The target was a putative MarR family transcriptional regulator from Oscillospiraceae.

Target sequence: MAESFTRVLRIFRGFQQYYSRAFSPLQQRTGLTLGEVQVLLFLANHPGNDTARDVVELRGLPKSQVSQAVDLLVSRGFLQRRPDETDRRVIHLAITEAGKPLAREAQEIQAACWQRIFSGLTDTERKTLDTLLERVFVTMEREMEGALRE

Starting minibinder sequence: SYLFELFLIMYILNEFESTAEKFAKKGGSKEAKKIVKKIKKAKKYVKSKKKKAEKALKSGKKGDEEEEEKILEFILAFLEYLMYLLFRLLTS

The predicted pose of the binder on its target:
């Protein structure tokens, strides 16, 4: 059993390194940090959540990191700030025409990583797998809680 | 040994929690917060099994190897599930 747990840890660490390294060519070509790529990628993936607050709250990145990434992306011409029409405290972030190819490339890199790991499954099959796993693991969680009461 | 495996599992769960907490902190992802709750439940479960195993060792009792193997298989499946959820989170 110890070999199985060590394998889980190796896969977990290996995936994080693999995913991070997948963006290295884009970073080298643009000079962007991984954090800046992640902000651009989040905005591209979530068009209804286009504020710095959304990135902080939904992506879970530190506020100072998001602020610095947004400042850089705006200064490079990849993002544009647009104040909300009714609430001046709300600032929307739009991907510019110059930023769209970069955002698209980041999305393709992310999709390729996902596809490589879950190749052979359609999006529908993946959603079905999620549903089935959730049903099974609700029971497992209940068993864990029961054991703790003993 | 069973105790060594429980220690390794706690190490894995702590690493999973550290990763998930990056997404769950102040105003963070709802999905990440759900994952953190699952990890914390698993940690309590493993701590309970570790405490029971430590008591048995101190009293010189042999543990039930069949029961211990079933517990480890259960935990392994749950760790694999948590890892899948974390991969989903990282690539969202």
């Amino acid at each position: 059993m110890a070999e199985s747990f060590t394998r889980v840890l190796r896969i977990f660490r290996g995936f994080q390194q693999y995913y991070s390294r997948a963006f290295s060519p884009l970073q080298q070509r643009t000079g962007l940090t991984l954090g800046e790529v992640q902000v651009l990628l989040f905005l591209a993936n979530h068009p209804g959540n286009d504020t710095a607050r959304d990135v902080v709250e939904l992506r879970g990145l530190p506020k100072s990191q998001v602020s610095q990434a947004v400042d850089l992306l705006v200064s490079r011409g990849f993002l544009q700030r647009r104040p909300d029409e009714t609430d001046r405290r709300v600032i929307h972030l739009a991907i510019t025409e110059a930023g769209k190819p970069l955002a698209r490339e980041a999305q393709e890199i992310q999709a390729a990583c996902w596809q490589r790991i879950f190749s052979g499954l359609t999006d529908t099959e993946r959603k079905t797998l999620d549903t089935l796993l959730e049903r099974v693991f609700v029971t497992m969680e209940r068993e864990m809680e029961g054991a703790l009461r003993e | 040994s069973y105790l060594f495996e429980l220690f390794l599992i706690m190490y894995i769960l702590n690493e999973f929690e550290s990763t998930a907490e990056k997404f769950a902190k102040k105003g963070g992802s709802k999905e990440a917060k759900k994952i953190v709750k699952k990890i914390k439940k698993a940690k309590k479960y493993v701590k309970s099994k570790k405490k029971k195993a430590e008591k048995a060792l101190k009293s010189g009792k042999k543990g039930d190897e069949e029961e211990e193997e079933k517990i480890l298989e259960f935990i392994l499946a749950f760790l694999e599930y948590l890892m899948y959820l974390l991969f989903r989170l990282l690539t969202s």

All structures were predicted, and every binding outcome was computed from their interfaces rather than measured.

K41L/L72N was predicted to be beneficial and became the current lead. On binder helix 2, K41 had formed a salt bridge with target E145, whereas leucine lay against target E141, M144 and E145. Covering the methionine and the glutamates' aliphatic stems may have been worth more than the ion pair. On helix 3, N72 kept the contacts L72 had made with target M1 and F5. Neither change was tested alone.

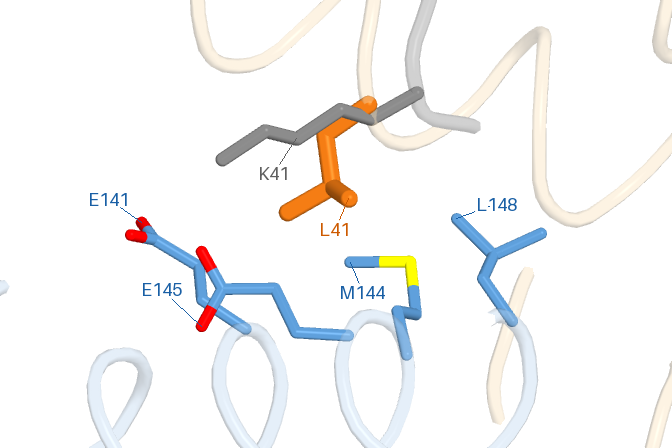
K41L beside target E141, M144, E145 and L148, with the old side chain gray, the new one orange and target residues blue. These views use one predicted model apiece and draw its polar contacts as dashes; a bond that most other predictions lack is treated as absent in the text.

Y84K brought a large predicted loss. The helix 3 tyrosine had rested against target F118, L129, D130 and L133 and hydrogen-bonded to D130. Lysine formed a salt bridge with D130 but left the hydrophobic residues, and binder R88 lost touch with target W114. The charge pair apparently could not replace a ring filling this largely nonpolar site.

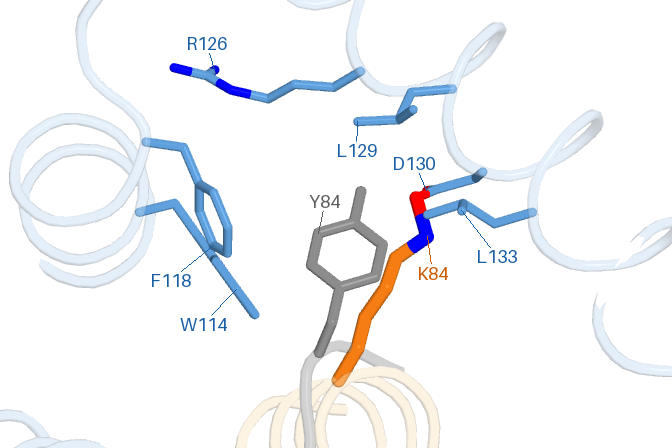
Y84K with target W114, F118, L129, D130 and L133.

T19I/Y45F was a much poorer predicted binder than the current lead. T19 on helix 1 had touched target F12, while isoleucine found no steady partner. F45 on helix 2 retained the tyrosine's contacts with target M144 and A147. Elsewhere, binder E15 lost its salt bridge to target R13. The disturbance along helix 1 was a plausible cause, though the missing hydroxyl at 45 could also have mattered.

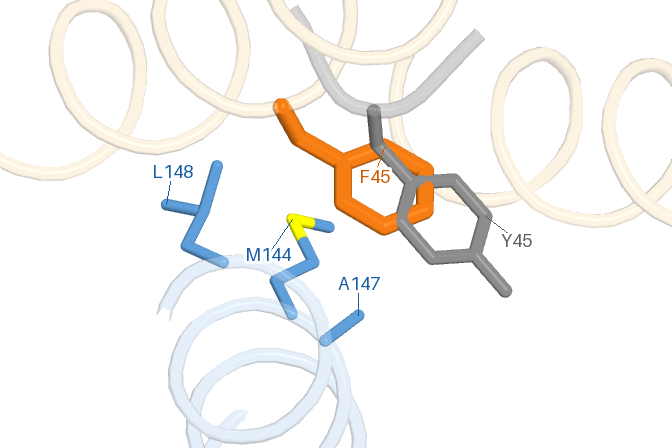
Y45F near target M144, A147 and L148.

E15W/L79F was predicted to be strongly deleterious, and the complex could not be modelled reliably. In the current lead, E15 on helix 1 touched target F12 and paired with R13, while L79 on helix 3 met target F5. Tryptophan removed the complementary charge and both changes added bulk, so lost pairing or crowding may have been responsible.

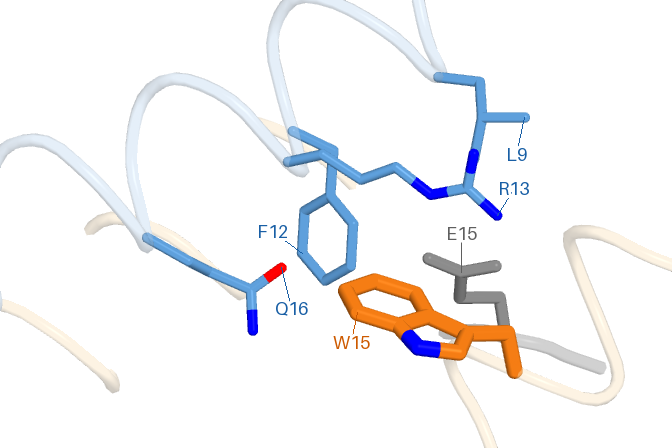
E15W laid onto the earlier design's pose, near target L9, F12, R13 and Q16.

E5R/L90Q was predicted to weaken binding greatly, and its placement on the target was uncertain. Binder E5 had lain against target M1 and A2, hydrogen-bonding to the A2 backbone, and binder L90 had touched target F15. Arginine cannot accept a hydrogen bond as glutamate does, and glutamine is a poorer partner for a phenyl ring; either could have contributed.

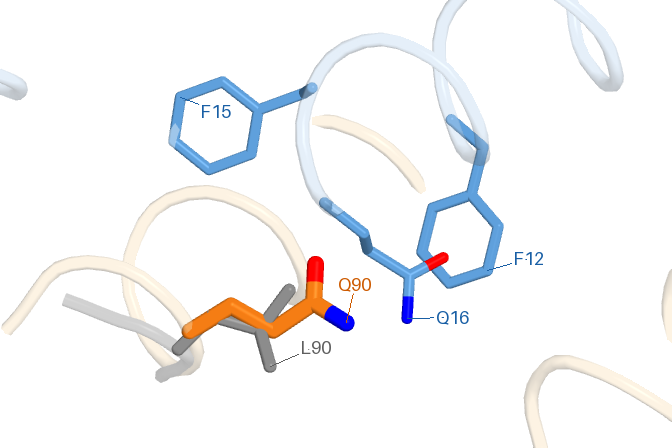
L90Q laid onto the earlier design's pose, near target F12, F15 and Q16.

K22A/L41Q gave a predicted loss. K22 on helix 1 had contacted target G60 and shared a backbone hydrogen bond with it, whereas alanine only grazed that region. Q41 stayed against target E141 and M144 and hydrogen-bonded to the E141 backbone, but lost E145. This fitted a preference for a nonpolar residue at 41, although K22A could equally have explained the result.

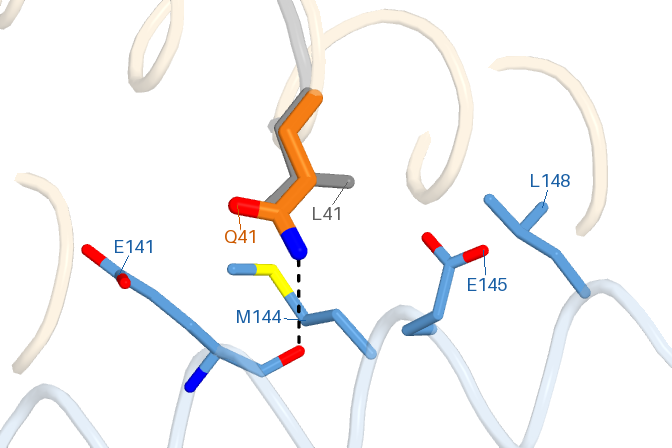
L41Q beside target E141, M144, E145 and L148.

Y11T/Y45V was also predicted to be deleterious. Y11 on helix 1 had leaned on target L9 and hydrogen-bonded to R13; the much shorter threonine hardly reached L9 and lost the bond. V45 kept target M144 but traded A147 for L148. Reduced reach at either position may have loosened the fit.

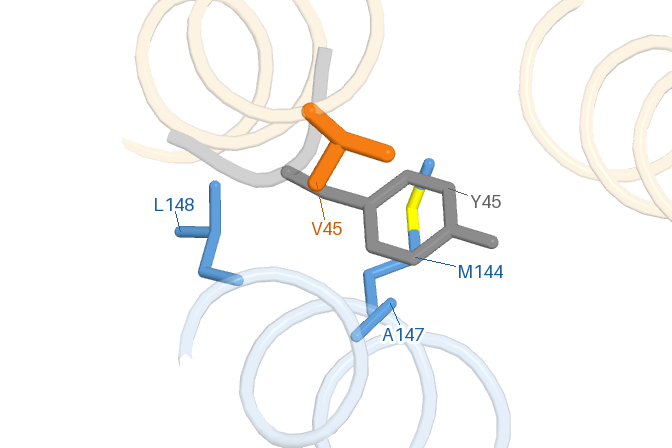
Y45V near target M144, A147 and L148.

F87L was predicted to strengthen binding and joined K41L/L72N in the current lead. On helix 3, phenylalanine had contacted target I11, F12, F15 and F118. Leucine kept F12 and F15, gave up the others and reached W114. Nearby, binder T91 gained a hydrogen bond to target W114, and the binder's L90 backbone gained one to target R59. The smaller hydrophobic side chain may have let this end of the helix settle better among the aromatic rings.

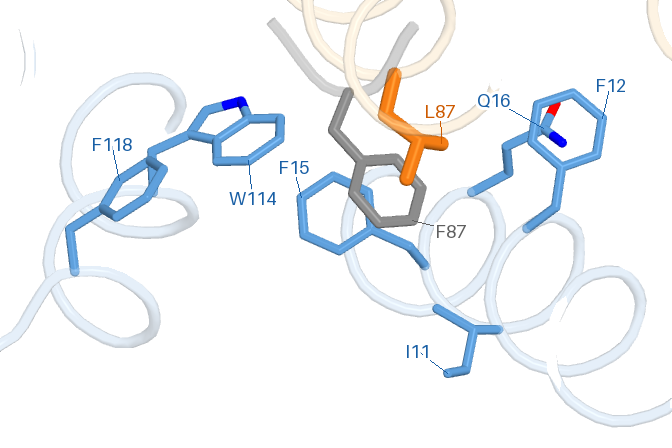
F87L among target I11, F12, F15, W114 and F118.

With M83L/L90M, the predicted loss was large. On helix 3, M83 had touched target V8, I11 and F12, and the shorter, branched leucine missed V8. M90 added target F12 and F15 to the existing Q16 contact but lost the backbone bond to R59. Binder L87 also came away from target F12, and binder Y84 from target W114, suggesting that the pair had upset a closely fitted cluster.

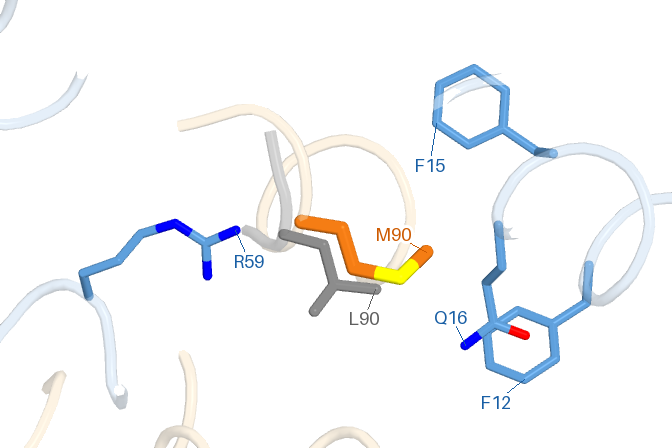
L90M with target F12, F15, Q16 and R59.

L76Q/R88N was a far poorer predicted binder, with no dependable bound arrangement. L76 had nestled against target M1, S4 and F5, while R88, further along helix 3, had lain against target W114 and formed a salt bridge with D130. Glutamine presumably suited the mostly nonpolar patch poorly, and asparagine lacked arginine's reach and charge, but their effects could not be separated.

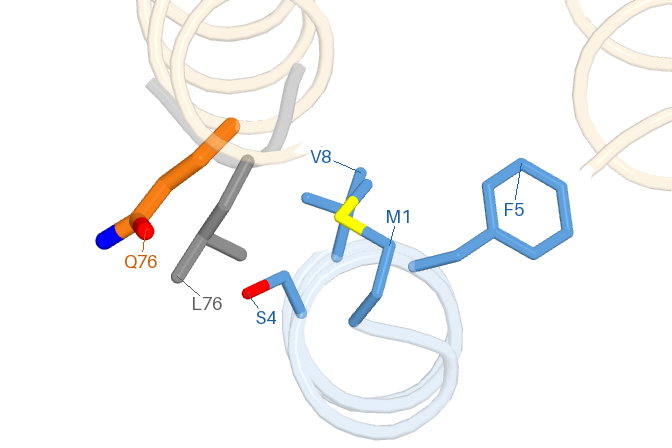
L76Q near target M1, S4, F5 and V8.

S48L was predicted to be strongly deleterious. The helix 2 serine had only brushed target L148, whereas leucine made contact with both A147 and L148. Extra hydrophobic contact usually looks favorable, and the contacts did not explain this loss.

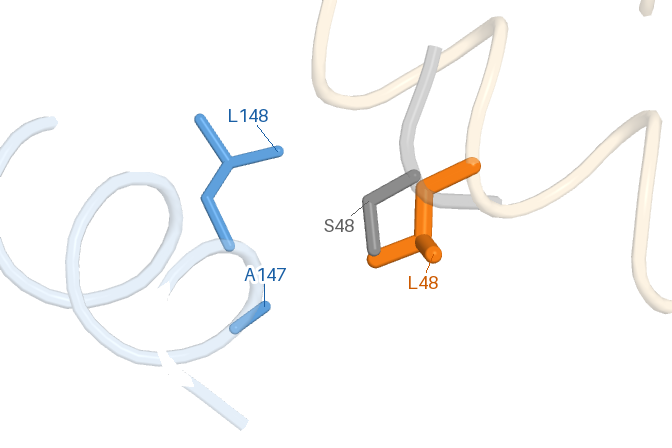
S48L beside target A147 and L148.

K26Q/F78Y produced a large predicted loss. Binder loop residue 26 stayed at the fringe of the interface, near target E57. F78 on helix 3 had sat against target F137, M140, E141 and M144; tyrosine gained a hydrogen bond to E141 but lost M140. The hydroxyl may have pulled the ring out of its hydrophobic seat, though removing a positive charge near E57 could also have counted.

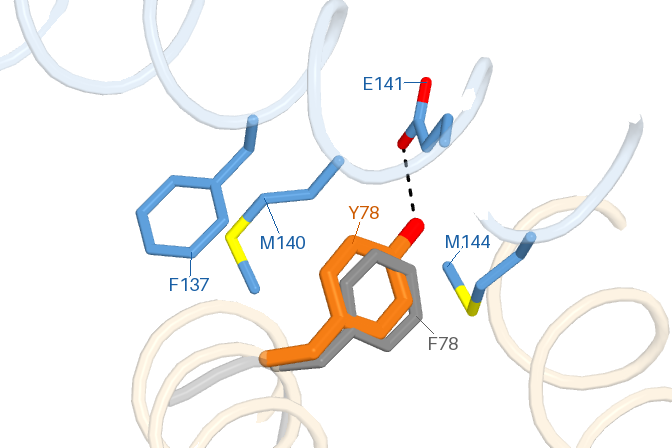
F78Y among target F137, M140, E141 and M144.

R88K was predicted to weaken binding. Like arginine, lysine touched target W114 and formed a salt bridge with D130, so the contacts offered no clear reason. Arginine's flat guanidinium group may fit better against the tryptophan while bonding to the aspartate.

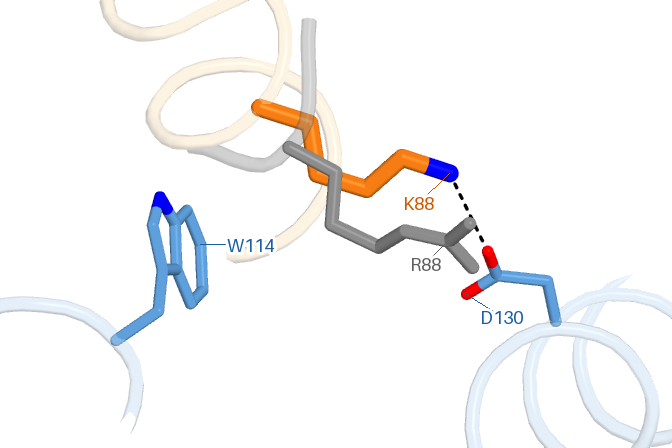
R88K with target W114 and D130.

I12V/F78Y was predicted to weaken binding markedly. I12 on helix 1 had rested against target F5, which the shorter valine scarcely reached. Y78 again exchanged the target M140 contact for a hydrogen bond to E141. Large predicted losses alongside different partner changes cast suspicion on F78Y, although it was never tested alone.

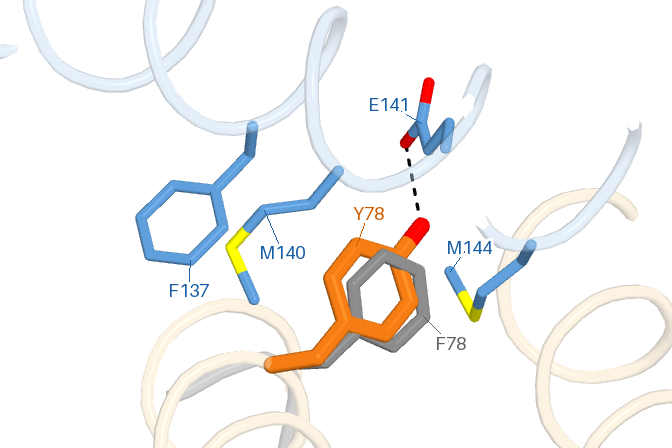
F78Y beside target F137, M140, E141 and M144.

F23Y was a poorer predicted binder than the current lead. On helix 1, phenylalanine had lain against target R59, while tyrosine contacted G60 and L61 instead. The added hydroxyl may have displaced the ring from the arginine without earning a hydrogen bond in return.

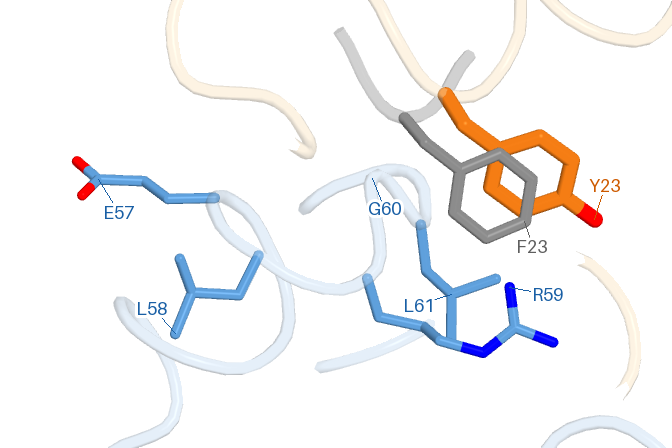
F23Y near target R59, G60 and L61.

The best design overall was K41L/L72N/F87L, a far better predicted binder than the starting design, with a confidently modelled interface.

Final sequence: SYLFELFLIMYILNEFESTAEKFAKKGGSKEAKKIVKKIKLAKKYVKSKKKKAEKALKSGKKGDEEEEEKINEFILAFLEYLMYLLLRLLTS

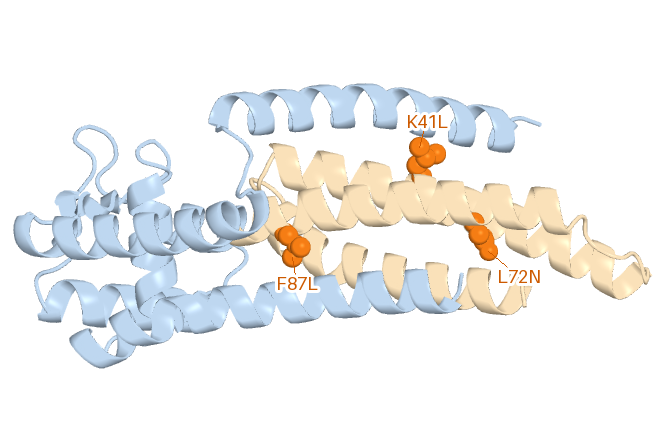
The final complex, with the target pale blue, the binder pale orange and the side chains that differ from the start as orange spheres.

The predictions favored a closely fitted hydrophobic face centered on binder helix 3. Single changes gave the firmest guidance: tyrosine over lysine at binder 84, by target F118 and D130; leucine over phenylalanine at 87, among target F12, F15 and W114; arginine over lysine at 88, by target W114 and D130; phenylalanine over tyrosine at 23, against target R59; and serine over leucine at 48.

Paired changes gave more tentative support to binder I12, L76 and L79 around target F5, M83 by target V8, and L90 by target Q16. They also favored binder L41, Y45 and F78 around target M144, with asparagine tolerated at 72. The polar anchors retained were binder Y11 and E15 to target R13, and binder E5 to the target A2 backbone.

The predictions argued against trading hydrophobic contact for a new salt bridge or hydrogen bond, adding hydroxyls to well-seated phenylalanines, and assuming that a larger side chain or an extra contact would help.